# Fitting an antibody to LAMTOR5, substitution by substitution

This site on human LAMTOR5, a subunit of the Ragulator complex, poses a mixed chemical problem. Oily leucine, isoleucine and valine side chains lie among acids and glutamines. A binder has to cover the nonpolar patches while leaving the polar groups with either water or a suitable partner.

Our binder is an antibody Fv. Nothing here is measured at the bench: every structure and every effect on binding is a model's prediction.

Target sequence: MEATLEQHLEDTMKNPSIVGVLCTDSQGLNLGCRGTLSDEHAGVISVLAQQAAKLTSDPTDIPVVCLESDNGNIMIQKHDGITVAVHKMAS

Starting design: VH: QVQLVQSGAEVKKPGASVKVSCKASGYTSDSSFIHWVRQAPGQGLEWMGRILPKFGVTKYAPRLQDRVTMTRDTSTSTVYMELSSLRSEDTAVYYCARLDDTPDEYWGQGTTVTVSS VL: DVVMTQSPLSLPVTLGQPASISCKSSQSLLIPGLDPSLNWFQQRPGQSPRRLIYWVSDRSSGVPDRFSGSGSGTDFTLKISRVEAEDVGVYYCMQSLGGLSTFGQGTRLEIK

Binder residues carry HC for heavy chain or LC for light chain, and residues without either label belong to the target. Numbering runs sequentially along each chain, rather than following an antibody scheme. Each mutant is built on, and compared with, the best design so far.

## LC D35P

Is binding preserved, improved or reduced following LC D35P?

Prediction: Preserved. This CDR-L1 aspartate forms a salt bridge with target K54, whereas proline finds no lasting partner. The nearby backbone hydrogen bond from LC G33 to Q51 also goes. The salt bridge appears dispensable, but with nothing gained, aspartate stays.

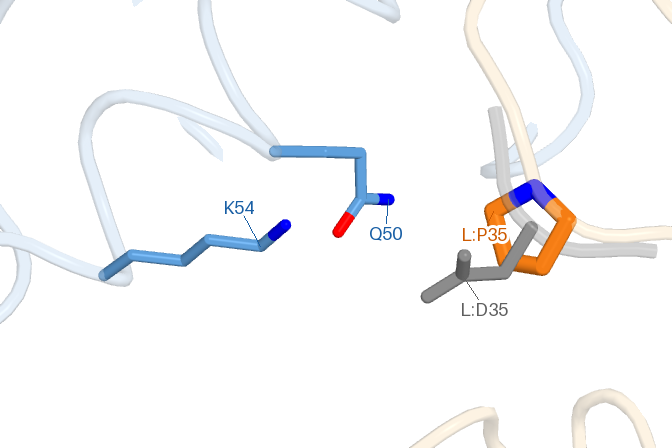
LC D35P beside target Q50 and K54, with the old side chain in gray, the new one in orange and target residues in blue. These views use one predicted model apiece and draw its polar contacts as dashes; the discussion ignores those that don't recur across predictions.

## HC F55Y

Claim: HC F55Y and the best design so far bind about equally. True or false?

Prediction: False; the mutant binds worse. In CDR-H2, phenylalanine rests against target T4, L5 and H8. Tyrosine keeps that fit and adds a hydrogen bond to H8, but CDR-L1 loses contacts with Q50 and Q51. The new bond may not repay the cost of taking a hydroxyl out of water. Phenylalanine stays.

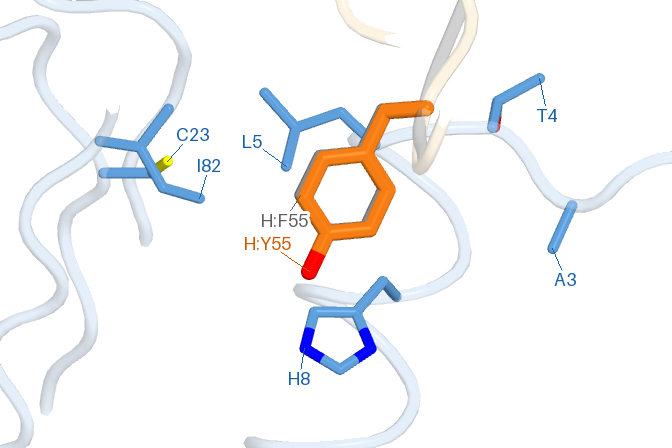
HC F55Y among target residues including T4, L5 and H8.

## HC F55Y with LC G33Y

Is complex formation favored or disfavored by HC F55Y together with LC G33Y?

Prediction: Disfavored. HC Y55 again hydrogen-bonds to target H8. In CDR-L1, LC Y33 keeps glycine's backbone bond to Q51 and adds contact with V47, while HC S31 loses touch with I82. Since HC F55Y already fares worse alone, the decline cannot be pinned on LC G33Y. Neither is kept.

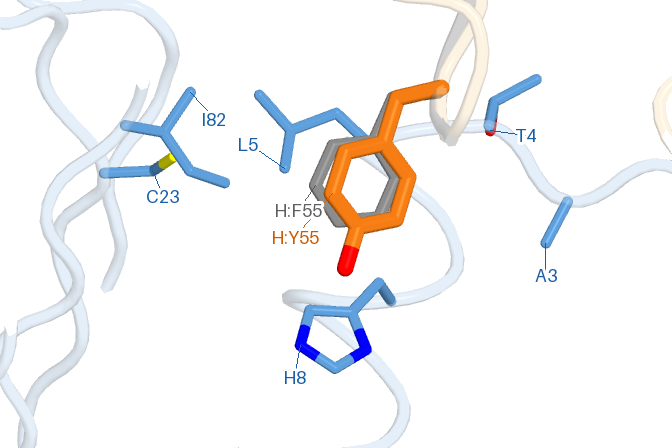
The HC F55Y half of the pair, near target T4, L5 and H8.

## HC S31N

What verdict describes the binding consequence of HC S31N?

Prediction: None. Like serine, asparagine at this CDR-H1 position lies against target H79 and I82 and makes a backbone-to-backbone hydrogen bond with G81. That bond needs no particular side chain, which may explain the tolerance. The substitution is not adopted.

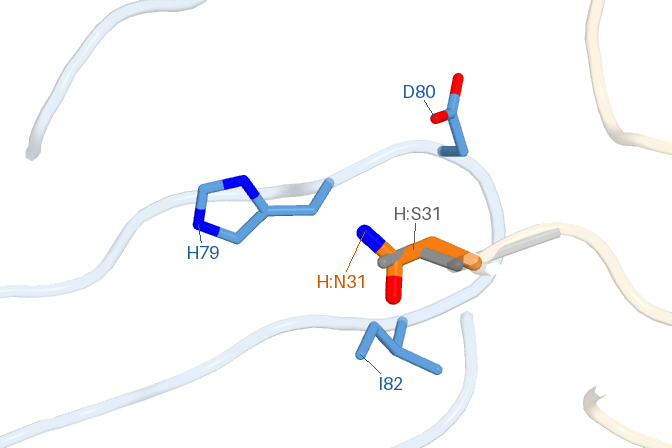
HC S31N with target H79, D80 and I82.

## HC S29R

Should we expect HC S29R to boost binding?

Prediction: No, expect no change. The CDR-H1 serine hydrogen-bonds to target D80, and arginine turns that link into a salt bridge. The attraction may be offset by the cost of desolvating charges and restraining a long side chain. Serine remains.

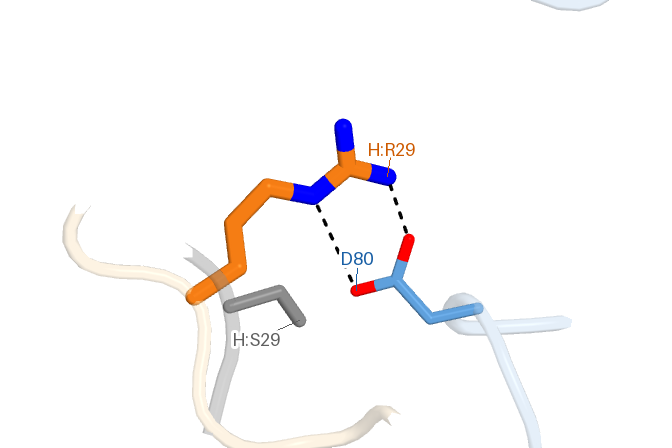
HC S29R next to target D80.

## HC S31L with HC D100K

Do HC S31L and HC D100K together preserve, improve or reduce binding?

Prediction: They preserve it. In CDR-H3, HC D100 sits close to another acid, target D80, and lysine replaces that repulsion with a salt bridge. HC L31 keeps the backbone bond to G81 but gives up serine's contacts with H79 and I82. The effects could cancel, or both could be small. The pair is set aside.

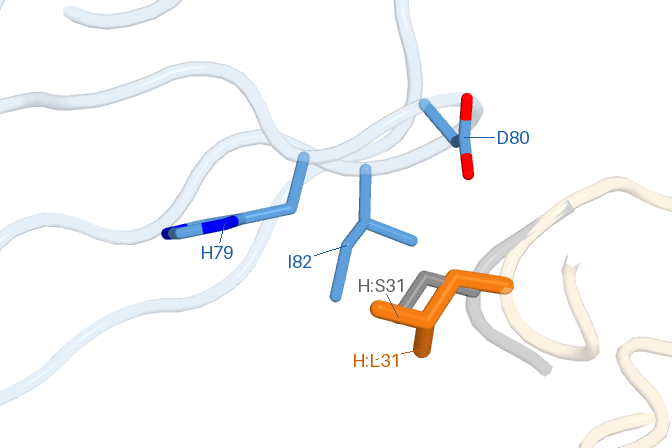
HC S31L in the double mutant, with target H79, D80 and I82.

## LC W55N

True or false: LC W55N binds about as well as the best design so far?

Prediction: False; it binds worse. The CDR-L2 tryptophan lies against target Q50, which asparagine only grazes. Losing the broad ring plausibly explains the decline, since even a polar residue like glutamine offers surface to cover. Tryptophan stays.

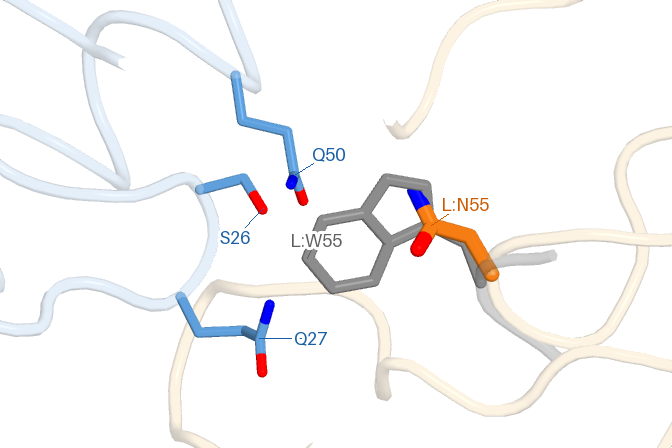
LC W55N with target S26, Q27 and Q50.

## LC I31N

Does LC I31N favor or disfavor complex formation?

Prediction: It favors it. The CDR-L1 isoleucine hardly reaches target Q27, but asparagine hydrogen-bonds to both its backbone and its side chain. An amide can donate and accept hydrogen bonds, so it likely suits this polar loop better than a hydrocarbon does. This mutant becomes the best design so far.

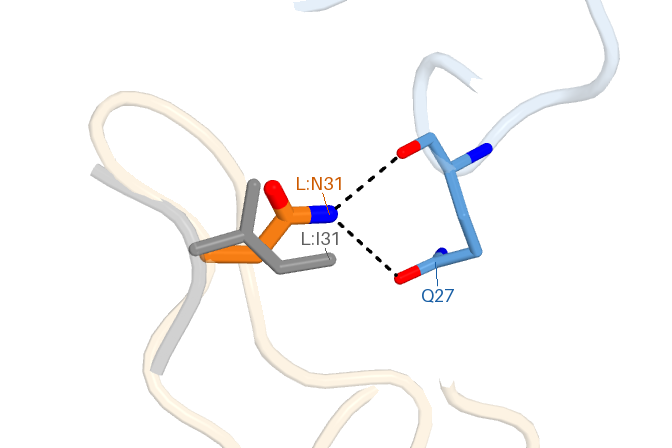
LC I31N beside target Q27.

## HC T28I with HC S31L

What is the effect on binding of HC T28I plus HC S31L?

Prediction: Improvement. Both lie in CDR-H1. Neither threonine nor isoleucine at HC 28 makes steady contact with the target, and HC L31 retains the backbone bond to G81 while shedding contacts with H79 and I82. The contacts do not explain the gain, and neither substitution is tested alone. Both are carried forward alongside LC I31N.

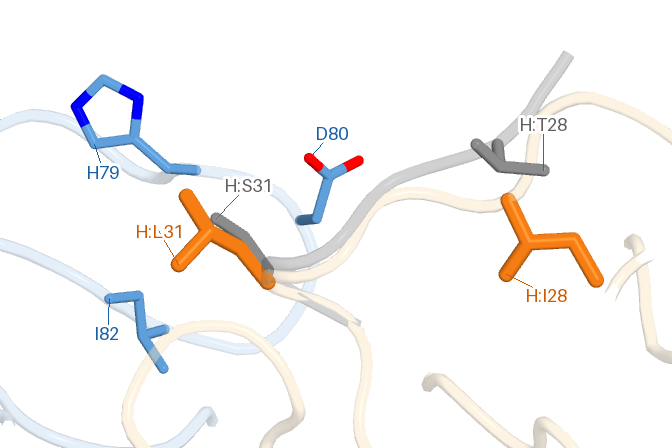
HC T28I and HC S31L with target H79, D80 and I82.

## HC K59F

Is HC K59F likely to boost binding?

Prediction: No, expect about the same. The CDR-H2 lysine only brushes target L29, while phenylalanine settles against target L29 and L31. Aromatic against aliphatic is a reasonable match, but HC F33 loses contact with D25 and I82, so the mutant may simply trade one patch for another. Lysine is retained.

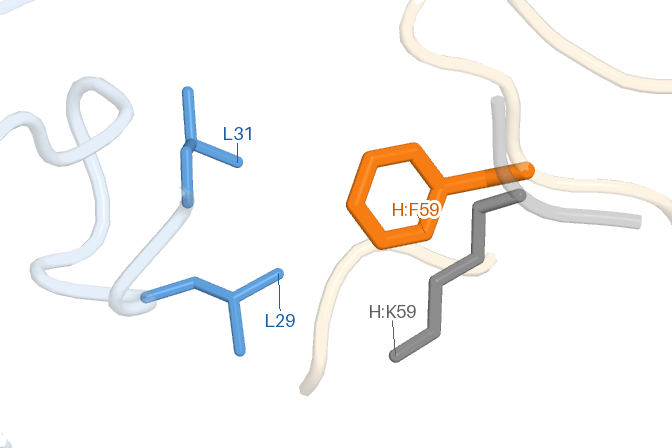
HC K59F with target L29 and L31.

## HC E105D

After HC E105D, is binding preserved, improved or reduced?

Prediction: Preserved. This shortens a CDR-H3 acid that has no steady target contact in either form. Elsewhere, target E2 gains a salt bridge with HC R72 and loses its hydrogen bonds to HC T74. Glutamate stays.

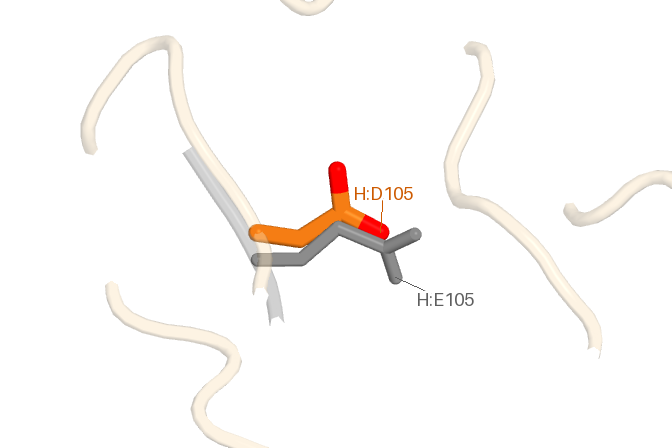
HC E105D, with no target residue close enough to draw.

## HC V57I

Claim: HC V57I leaves binding about equal to that of the best design so far. True or false?

Prediction: False; binding is worse. Both side chains touch target L5 from CDR-H2. With isoleucine, HC K54 gains a salt bridge to E2, but HC R72 lets go of E2 and A3, and HC F33 of I82. The extra carbon may nudge an already snug fit. Valine is kept.

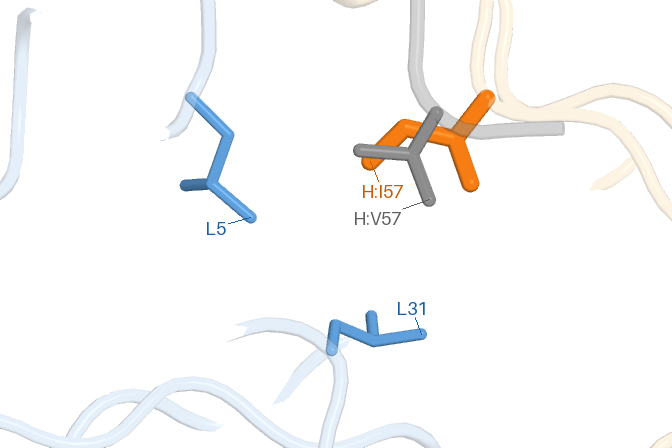
HC V57I near target L5 and L31.

## HC F55Y on the updated design

Is complex formation favored or disfavored by HC F55Y now that LC I31N, HC T28I and HC S31L are present?

Prediction: Neither; formation is about unchanged. Tyrosine covers target T4, L5 and H8 as phenylalanine does, this time without a hydrogen bond to H8. Its cost seems to depend on the surrounding design, but it helps in neither setting. Phenylalanine remains.

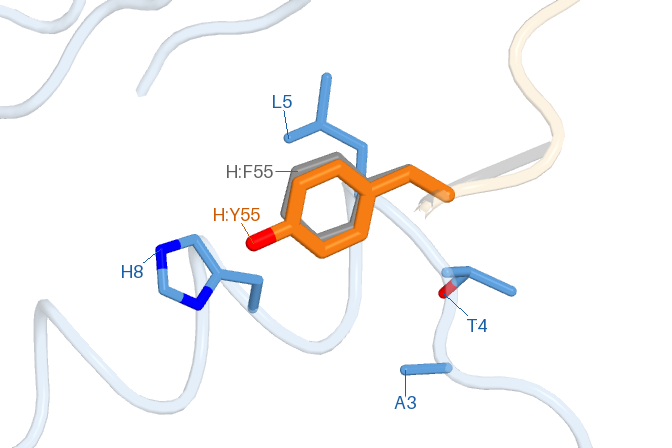
HC F55Y with target A3, T4, L5 and H8.

## HC D104H

Which word sums up the effect of HC D104H on binding?

Prediction: None. Neither aspartate nor histidine holds onto the target from this CDR-H3 position. Contacts appear elsewhere, including a salt bridge from HC R72 to E2, without a predicted benefit. The mutant is not carried forward.

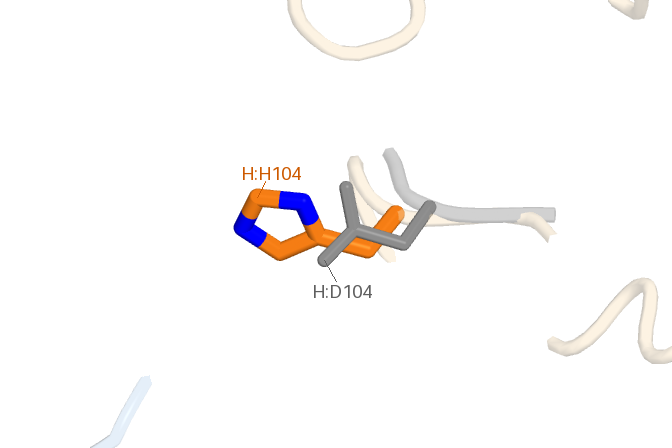
HC D104H, with no target residue within drawing range.

## HC K54V

Should we expect stronger binding from HC K54V?

Prediction: No, expect a decline. Lysine and valine both only skim target A3 from CDR-H2, so direct contact explains little. However, neighboring HC F55 loses T4 and HC F33 loses I82, suggesting an indirect effect on how the loops sit. Lysine stays.

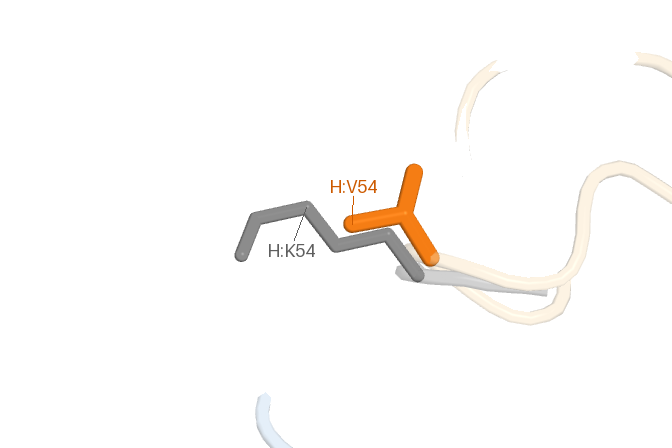
HC K54V, with no target residue near enough to show.

## HC K54L

Is binding preserved, improved or reduced with HC K54L?

Prediction: Reduced. Leucine also scarcely meets target A3, and HC F33 again parts from I82, though that happens in some neutral mutants too. Both replacements remove a positive charge from the neighborhood of target E2, which may be their shared handicap. Lysine is again retained.

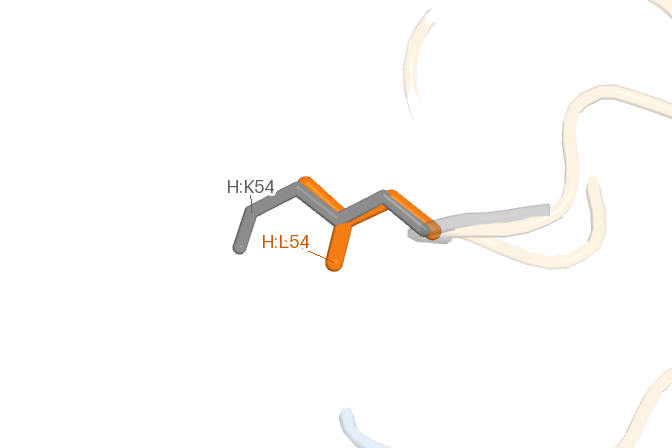
HC K54L, with no target residue close enough to appear.

## LC D58N

True or false: LC D58N and the best design so far bind about equally?

Prediction: False; the mutant binds slightly better. This CDR-L2 position has no steady target contact before or after. Elsewhere, HC D101 exchanges its hydrogen bond to S26 for a salt bridge with K78, LC W55 reaches S26, and LC D35 gains a backbone hydrogen bond to Q27. Removing a negative charge may help indirectly. The substitution joins the best design so far.

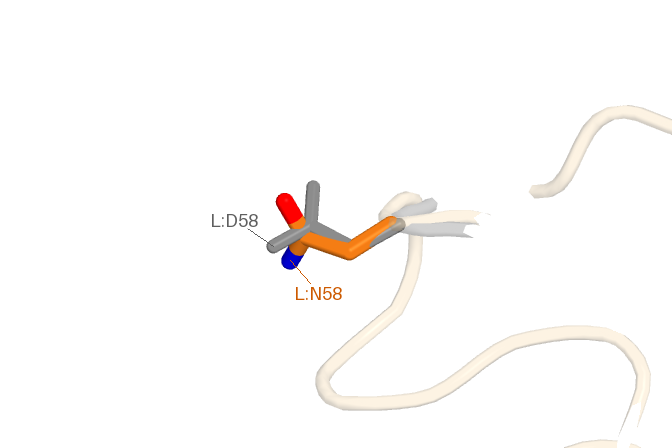
LC D58N, with no target residue near enough to draw.

## LC L34I

Is formation of the complex favored or disfavored by LC L34I?

Prediction: Neither. Both isomers nestle against target Q27, S46, V47 and Q50 from CDR-L1, suggesting that nonpolar bulk matters more here than branching. LC N31 loses its bond to the Q27 side chain without an evident net penalty. Leucine stays.

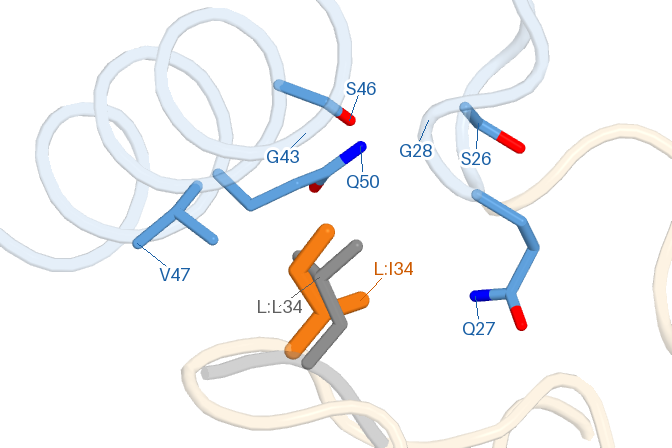
LC L34I among target residues including Q27, S46, V47 and Q50.

## HC F55Y with LC G33F

What word describes the binding consequence of HC F55Y combined with LC G33F?

Prediction: Decline, and a large one. HC Y55 still covers target T4, L5 and H8. LC F33 gains contact with V47 but loses glycine's backbone bond to Q51, and LC N31 no longer hydrogen-bonds to Q27 at all.

HC F55Y alone is neutral on a nearly identical design, so suspicion falls on LC G33F or the combination. A bulky ring in place of flexible glycine may reshape CDR-L1 and disturb its hold on Q27. Neither substitution is kept.

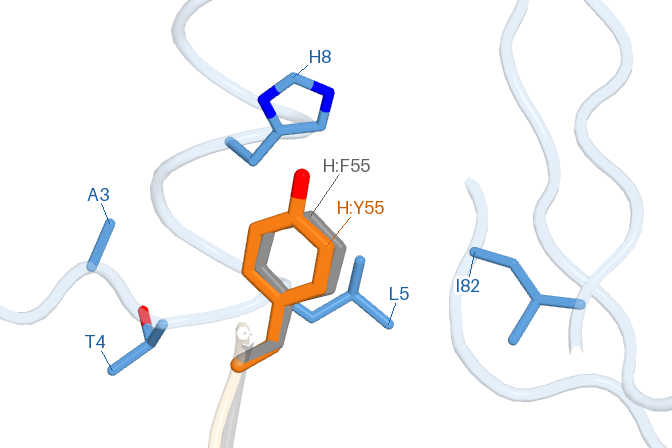
HC F55Y in this pair, with target A3, T4, L5, H8 and I82.

## The final design

The best design overall carries HC T28I, HC S31L, LC I31N and LC D58N. It is predicted to bind far better than the starting design, and its interface is modelled with confidence.

Final sequence: VH: QVQLVQSGAEVKKPGASVKVSCKASGYISDLSFIHWVRQAPGQGLEWMGRILPKFGVTKYAPRLQDRVTMTRDTSTSTVYMELSSLRSEDTAVYYCARLDDTPDEYWGQGTTVTVSS VL: DVVMTQSPLSLPVTLGQPASISCKSSQSLLNPGLDPSLNWFQQRPGQSPRRLIYWVSNRSSGVPDRFSGSGSGTDFTLKISRVEAEDVGVYYCMQSLGGLSTFGQGTRLEIK

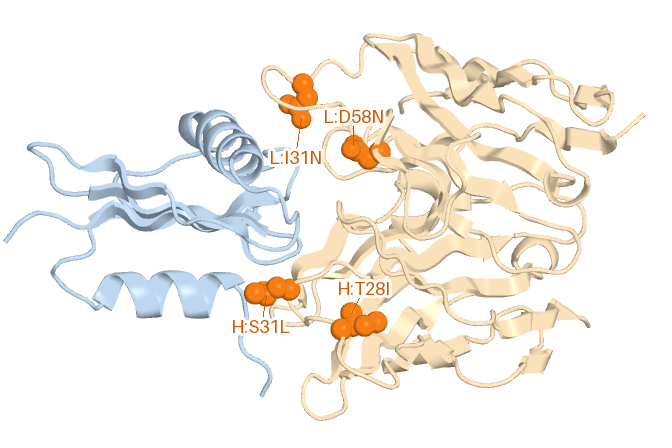
The whole final complex, with the target in pale blue, the binder in pale orange and side chains that differ from the start as orange spheres.

## What LAMTOR5 wants from a binder

On the light chain, the predictions favor a hydrogen-bonding partner for target Q27, with larger nonpolar side chains nearby. Asparagine at LC 31 gives the clearest gain traceable to a single substitution. Leucine or isoleucine at LC 34 covers the helix around V47, and tryptophan at LC 55 spans S26, Q27 and Q50. Glycine is the safer choice at LC 33, and a neutral amide is slightly preferred to an acid at LC 58.

On the heavy chain, the favored design meets the target's T4, L5 and H8 patch with phenylalanine at HC 55 and a compact valine at HC 57, with lysine beside them at HC 54. HC 31 bonds to G81 through its backbone and accepts several side chains. Its leucine, favored as a pair with isoleucine at HC 28, also touches I82 in the final model. HC F33 and HC L52 supply further nonpolar contact, while HC R50 and HC D101 form salt bridges with D25 and K78, although no mutant tests those positions.

The predictions argue against shrinking LC W55 to asparagine, enlarging HC V57, making HC K54 aliphatic, or pairing HC F55Y with an aromatic residue at LC 33. They show no net reward for the mutants that add a salt bridge to D80 or a ring against target L29 and L31. On this surface, a new contact has to be weighed against what shifts in the rest of the interface.